The target was a VRR-NUC domain-containing protein from Bacillota. Its site was a largely helical surface, bordered by loops, where aromatic and methionine side chains lay among polar groups.

Target sequence: MGKEKVFENKVKSFLKMNDAYFFKYWGGGNFTKAGVPDIIACIKGRFMGIEIKGPNGKPTELQIHNLKKIDDAGGYGILLYPKDFKIFMNLIHSITTPYRYGHSEDDIFYQGMEEEMYKVLKGVWFHDG

The starting design, a 63-residue minibinder that met the site with two helices: MSKSEKKKLEKEQKKIKKKYKKLQKQLKELEKKGGSKEEIKKLREKINDVATKNFDIDDKIEE

This is the structural model for those sequences.
């Protein structure tokens, strides 16, 4: 089994452990959207597009474009390498309350941690210059 | 793998998932009451180690 597939299985296992709703996106039909992240997930109301790479994998320009579109829409655009898996796990640990249930003082505190972890993950593919 | 072996792995996996969720609750309580950065880091590492054990079991079941 290739290194990318082994890592993808770890990510799926972790998503299941955290009660995420997710599926693999299989493009390639005439009516499918190109460059969509490998995994589309919902975790406590957060929309995530996760592009899985092996250690030496490179994203296409179209894959980066889709991650940016997800980020622009308020979701999580994630380009995920094995070296960054601990940071991804910590992001998931910081997510506590579904968006629908309100924003207590505790929710605001954890949202700050969530934002910081996503900034680190976004920095994998996002460049201002 | 036999049905018996698979059921044994699934039972162990349920125990690991329970421990994982218990540790997640402990982490949230520690963060809420202002635990030190070092305490939080150590608990996160413990949680991630438990998650890794579950990954290994999932791999065996999926074979």
């Amino acid at each position: 089994m290739g290194k990318e597939k082994v890592f993808e299985n770890k990510v799926k296992s972790f998503l299941k452990m955290n009660d995420a709703y997710f599926f693999k996106y299989w493009g390639g039909g005439n009516f499918t959207k190109a460059g969509v992240p490998d995994i589309i997930a919902c975790i406590k109301g957060r929309f995530m597009g996760i592009e899985i790479k092996g250690p030496n994998g490179k994203p296409t320009e179209l894959q980066i474009h889709n991650l940016k579109k997800i980020d622009d829409a308020g979701g999580y655009g994630i380009l995920l390498y094995p070296k960054d898996f601990k940071i991804f796990m910590n992001l998931i640990h910081s997510i506590t309350t579904p968006y629908r249930y309100g924003h207590s003082e505790d929710d605001i505190f954890y949202q700050g941690m969530e934002e910081e972890m996503y900034k680190v993950l976004k920095g994998v593919w996002f460049h201002d210059g | 793998m036999s049905k018996s072996e698979k059921k044994k792995l699934e039972k162990e996996q349920k125990k690991i998932k329970k421990k994982y969720k218990k540790l997640q609750k402990q982490l949230k309580e520690l963060e809420k009451k202002g635990g030190s950065k070092e305490e939080i880091k150590k608990l996160r590492e413990k949680i991630n180690d438990v998650a890794t054990k579950n990954f290994d079991i999932d791999d065996k079941i999926e074979e």

Structures were computed, and the effect of each substitution was deduced from a model's assessment of the interface, with nothing measured. Each mutant was made from, and compared with, the best design so far, called the baseline.

## Mutant 1: K21I+K28L+R44W

Binder Lys21 formed a salt bridge with target Asp19, Lys28 touched target His93, Thr96 and Tyr110, and Arg44 lay against target Asn90. With all three made hydrophobic, predicted affinity decreased. No reliable pose emerged, though losing the salt bridge may have contributed.

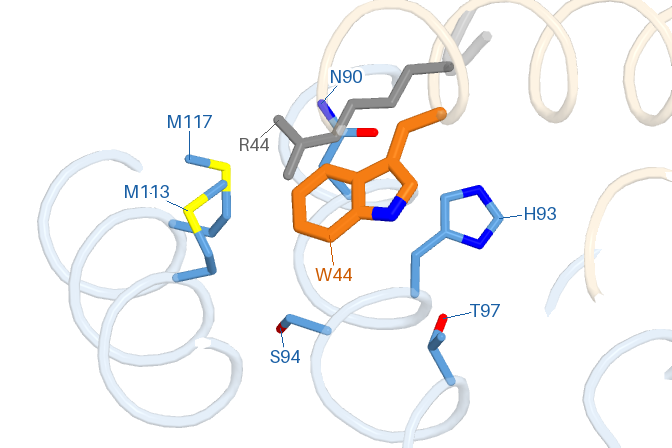
R44W near target Asn90, His93 and Met113, with the old side chain gray, the new one orange and target residues blue. In every panel, a dashed line is a polar contact in that particular model; a bond that most other predictions lack is treated as absent in the text.

## Mutant 2: L27G+K28Q+D59S

Binder Leu27 grazed target His93, whose backbone was hydrogen-bonded by binder Lys28; Asp59 had no steady partner. Predicted affinity fell, and the binder's placement became uncertain. Glycine may have loosened the first helix.

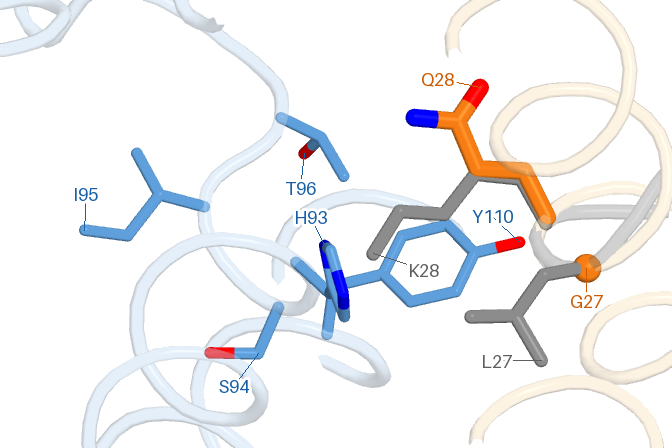
K28Q and L27G overlaid on the baseline pose, near target His93, Thr96 and Tyr110.

## Mutant 3: Y20K+E31I+D59E

Binder Tyr20 nestled among target Phe14, Met17, Asn18 and His93, hydrogen-bonding to Asn18. Glu31 touched target Met113, while Asp59 was free. The decrease in predicted affinity was large. New contacts could not be assigned, but lysine was probably a poor replacement for a ring in this partly hydrophobic patch.

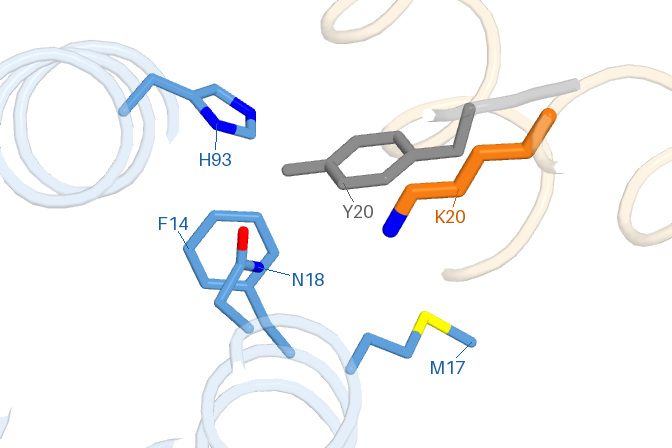
Y20K among target Phe14, Met17, Asn18 and His93.

## Mutant 4: K21P+Q24M+L27I

In the binder's first helix, Lys21 paired with target Asp19, Gln24 hydrogen-bonded to target Asn18 and His93, and Leu27 brushed that histidine. Predicted affinity declined, leaving no dependable pose. Proline may have distorted the helix, and methionine could not reproduce glutamine's hydrogen bonds.

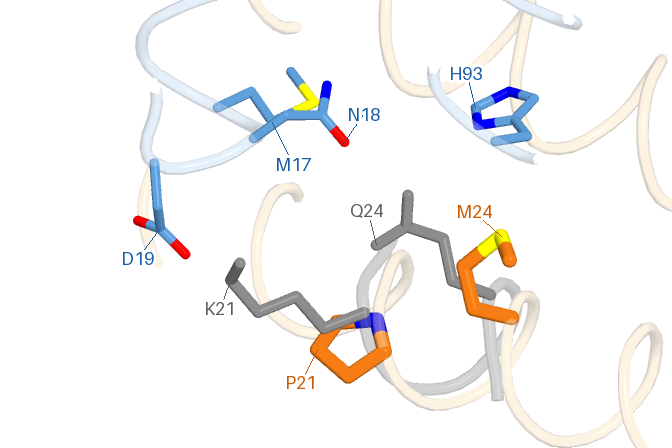
Q24M and K21P overlaid on the baseline pose, near target Asn18, Asp19 and His93.

## Mutant 5: K17T+Y20L

Binder Lys17 skimmed target Met17, beside the patch filled by binder Tyr20. Predicted affinity dropped sharply. The pose was unresolved, but leucine, although hydrophobic, perhaps lacked the reach and flat face of a ring.

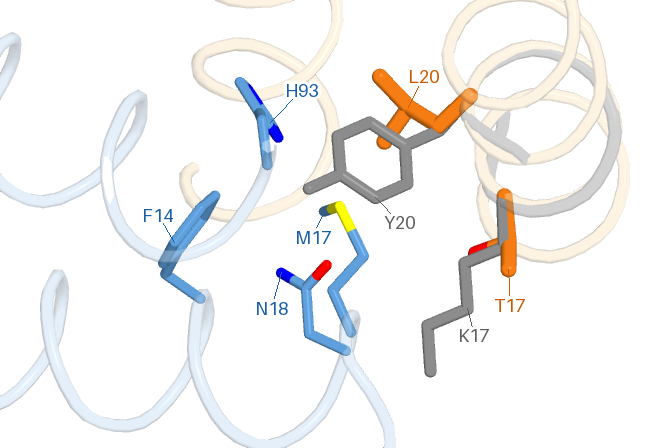
Y20L and K17T overlaid on the baseline pose, near target Phe14, Met17 and Asn18.

## Mutant 6: K17E+Y20K

Binder Lys17, at the edge of target Met17, was reversed in charge, and Tyr20, against target Phe14 and its neighbors, became lysine. A steep decrease in predicted affinity followed, without a trustworthy pose. Loss of the ring was again a plausible cause.

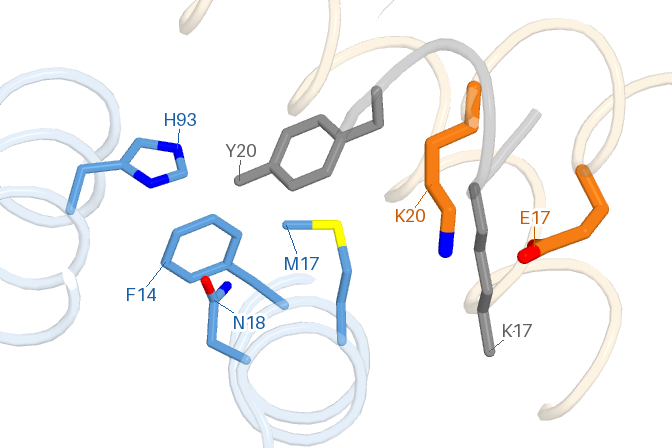
Y20K and K17E beside target Phe14, Met17, Asn18 and His93.

## Mutant 7: N54S+F55A

On the binder's second helix, Asn54 hydrogen-bonded to target Ser13 and touched Met17, while Phe55 covered target Lys10, Ser13, Phe14 and Phe85. Shortening both greatly decreased predicted affinity. The binder found no clear seat, probably because too much packing surface had gone.

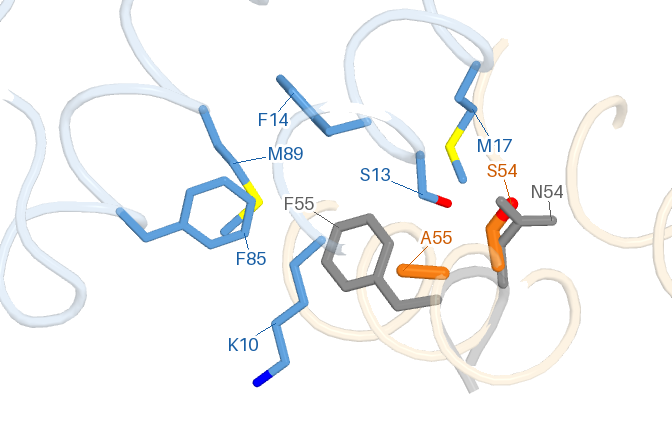
F55A and N54S overlaid on the baseline pose, near target Ser13, Phe14 and Phe85.

## Mutant 8: K17P+A51L+D58Y

Binder Lys17 lightly touched target Met17, Ala51 rested on target Phe14, and Asp58 hydrogen-bonded to target Ser13. Predicted affinity fell far below the baseline. With no reliable structure, helix disruption by proline could not be distinguished from crowding by the larger side chains.

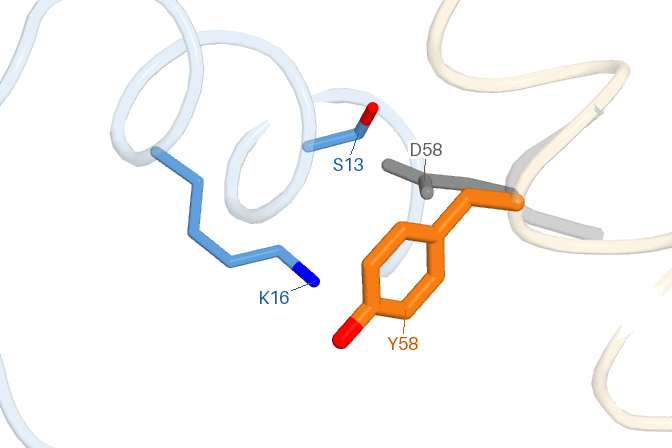
D58Y overlaid on the baseline pose, near target Ser13 and Lys16.

## Mutant 9: Q24H+E31R

Binder Gln24 bridged target Asn18 and His93, and Glu31 lay on target Met113. This pair of substitutions markedly decreased predicted affinity. The new geometry was uncertain; a rigid histidine may have missed the hydrogen bonds that glutamine reached.

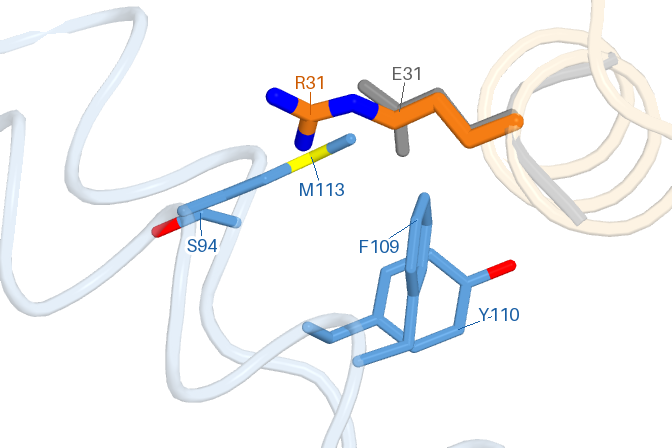
E31R overlaid on the baseline pose, near target Phe109, Tyr110 and Met113.

## Mutant 10: N54D+F55Q

Binder Asn54, against target Ser13 and Met17, acquired a charge, and Phe55, against target Phe14 and Phe85, became polar. Predicted affinity decreased steeply, and no convincing pose remained. Burying these groups against nonpolar side chains was presumably costly.

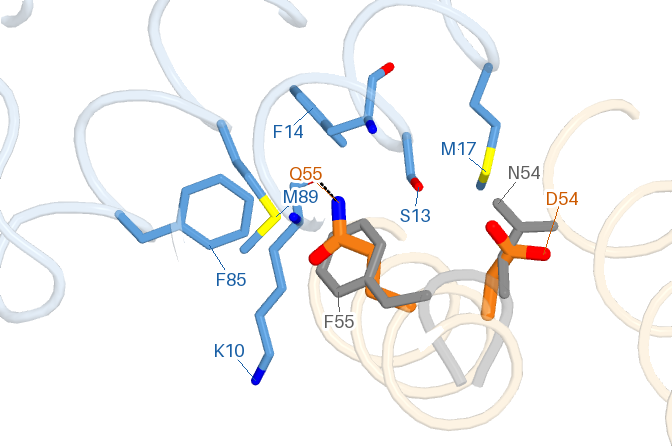
F55Q and N54D beside target Ser13, Phe14, Met17 and Phe85.

## Mutant 11: Y20K+R44L+D59G

Binder Tyr20 occupied the patch around target Phe14, Arg44 touched target Asn90, and Asp59 lacked a lasting contact. The result was a large decrease in predicted affinity and an unsettled pose. Lysine at position 20 had now fared badly with three different sets of companions, suggesting a common cause.

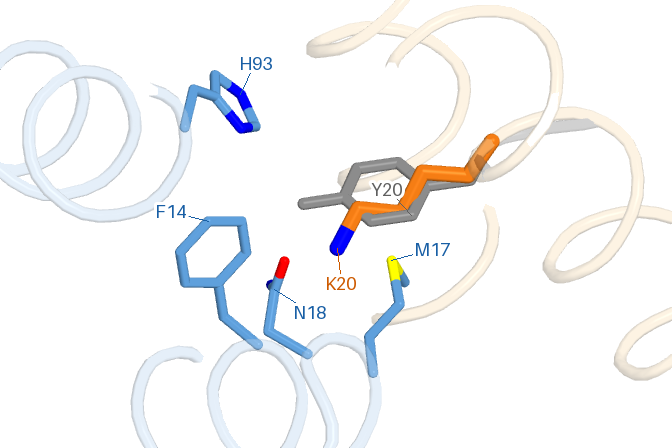
Y20K overlaid on the baseline pose, near target Phe14, Met17 and His93.

## Mutant 12: E31Y+T52D

Binder Glu31 leaned on target Met113, whereas Thr52 made no steady contact. Predicted affinity increased, and this mutant became the baseline.

The pose shifted. Binder Tyr31 lay against Thr97 and Tyr99 in a target loop, and Asp52 just reached target Met89. The backbone of binder Gly35 gained a hydrogen bond to target Tyr110, Ile40 packed against the same tyrosine, and Lys37 met target Phe109. Binder Lys28 let go of target Thr96 and Tyr110. The new ring plausibly offered the loop a broad packing surface, although neither substitution was tested alone.

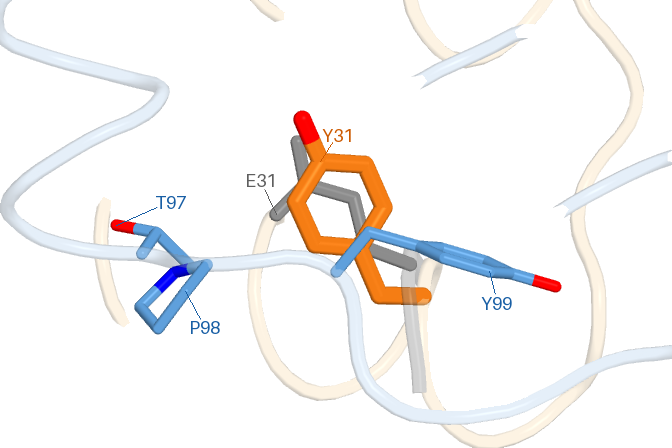
E31Y near target Thr97, Pro98 and Tyr99, with the old binder overlaid on the new pose.

## Mutant 13: K17L+Q24R+N54A

In the new baseline, binder Lys17 had no steady partner, Gln24 hydrogen-bonded to target Asn18, and Asn54 engaged target Ser13 and Met17. Predicted affinity fell heavily. The pose was indeterminate, but replacing two hydrogen-bonding amides may have been responsible.

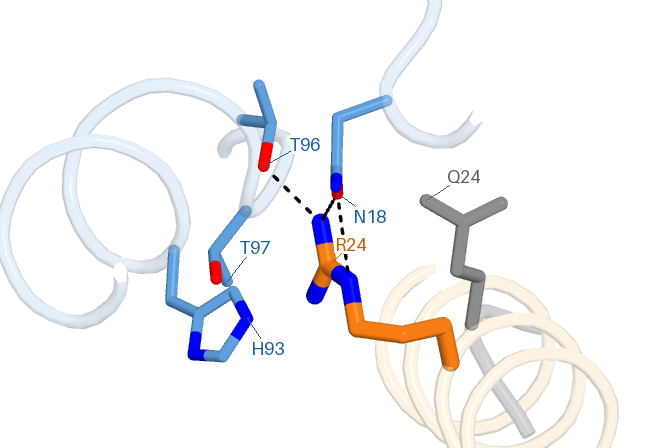
Q24R beside target Asn18, His93, Thr96 and Thr97.

## Mutant 14: I47L+A51M+D58A

Binder Ile47 touched target His93, Ala51 sat against target Phe14 and Met17, and Asp58 hydrogen-bonded to target Ser13. There was a pronounced decrease in predicted affinity.

Leu47 kept its contact and Met51 additionally reached target Met89, but target Ser13 lost its hydrogen bonds to binder positions 54 and 58. Binder Tyr20 left target Phe14, gaining a hydrogen bond to His93. Methionine may have wedged apart a closely fitted region.

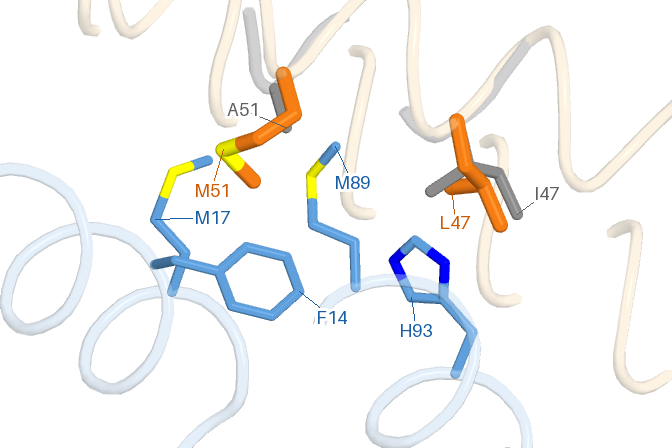
A51M and I47L against target Phe14, Met17, Met89 and His93.

## Mutant 15: Q24R+K41D

Binder Gln24 hydrogen-bonded to target Asn18, and Lys41 had no regular contact. Predicted affinity decreased greatly.

Arg24 nevertheless kept that bond, added one to target Thr96 and lay on target His93, while Asp41 grazed target Met113. Nearby, binder Tyr20 lost its packing against target Phe14 and Asn18, and Lys21 lost its bond to the backbone of target Met17. The added polar contacts apparently did not repay those losses.

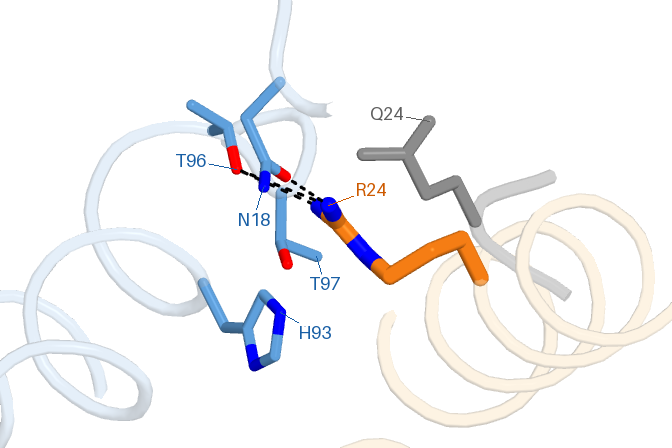
Q24R among target Asn18, His93, Thr96 and Thr97.

## Mutant 16: K37R+N54G+F55K

Binder Lys37 touched target Phe109, Asn54 met target Ser13 and Met17, and Phe55 covered the patch containing target Phe14 and Phe85. Predicted affinity plunged, with no credible pose. As in the earlier substitutions at positions 54 and 55, lost aromatic packing was a likely factor.

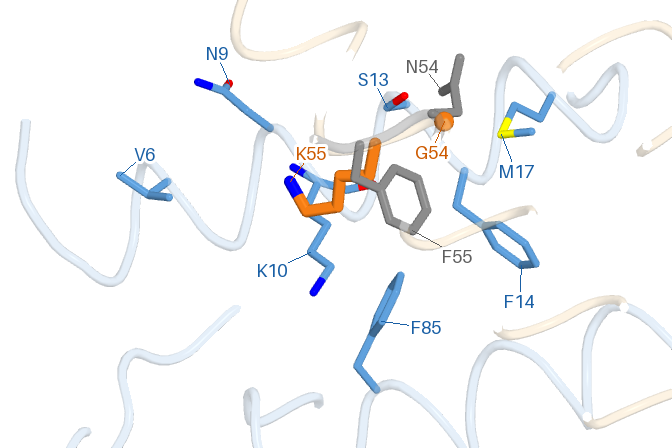
F55K and N54G overlaid on the baseline pose, near target Lys10, Ser13, Phe14 and Phe85.

## Mutant 17: K17L+Y20F+R44F

Binder Lys17 lacked a steady contact, Tyr20 filled its patch and hydrogen-bonded to target Asn18, and Arg44 touched target Asn90. Predicted affinity increased greatly, and all three substitutions entered the baseline.

Leu17 packed against target Met17. Phe20 retained target Phe14, Met17 and Asn18, suggesting that the hydroxyl was dispensable. Phe44 spread across target Asn90, His93, Met113 and Met117, and binder Lys37 also reached Met113. Covering methionines with nonpolar side chains probably helped, though the credit could not be divided among the substitutions.

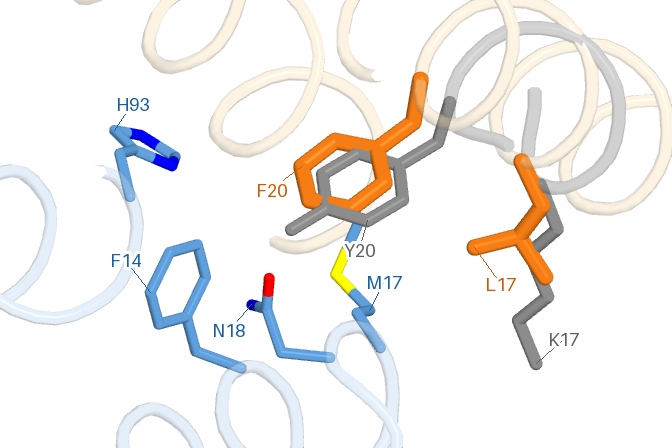
Y20F and K17L against target Phe14, Met17, Asn18 and His93.

## Mutant 18: E45N+N54E

Binder Glu45 had no stable partner, and Asn54 rested on target Met17. Predicted affinity decreased sharply, and the pose became unreliable. A longer, charged side chain may have fitted poorly against the methionine.

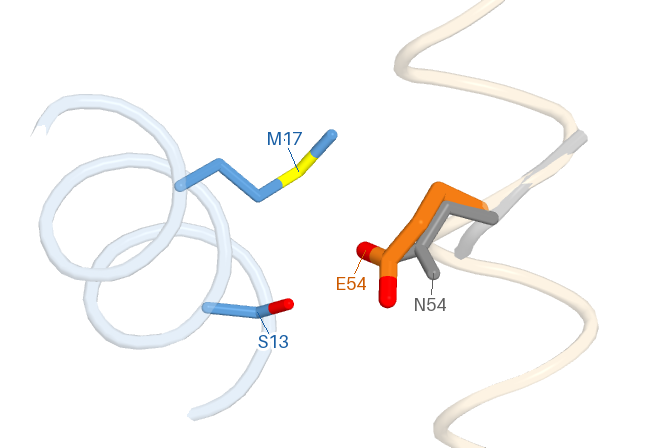
N54E overlaid on the baseline pose, near target Ser13 and Met17.

## The resulting design

Mutant 17 was the best overall. It carried K17L+Y20F+E31Y+R44F+T52D, with a confidently modelled interface and a predicted affinity far above that of the start.

Final sequence: MSKSEKKKLEKEQKKILKKFKKLQKQLKELYKKGGSKEEIKKLFEKINDVADKNFDIDDKIEE

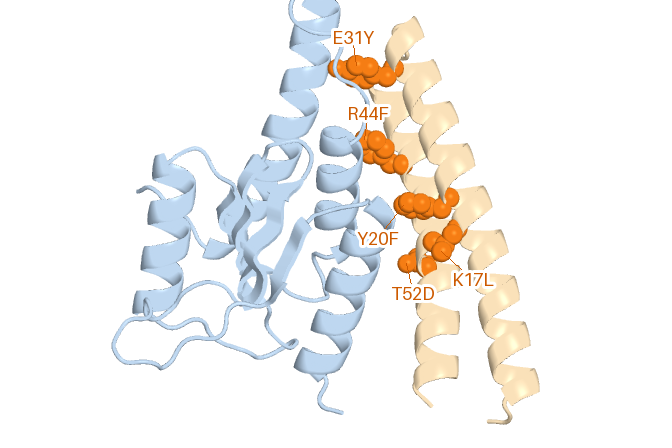
The final complex, with the target pale blue, the binder pale orange and substituted side chains as orange spheres.

## What the target wanted

The predictions favored aromatic side chains at four binder positions: Phe20 and Phe55 around target Phe14 and Met17, Tyr31 along the target loop from Thr97 to Arg100, and Phe44 against target His93, Met113 and Met117. Binder Leu17 added nonpolar cover. Hydrophobicity alone was no guarantee, since mutants carrying leucine at 20, or tryptophan or leucine at 44, lost ground.

Around this core, the favored binder kept Lys21 for target Asp19, Gln24 for target Asn18, Asn54 for target Met17, Asp58 for target Ser13, and a small Ala51 against target Phe14. Although substitutions always came in groups, the predictions argued against removing the rings at 20 and 55, replacing the amides at 24 and 54, enlarging position 51, or putting proline or glycine into the helices.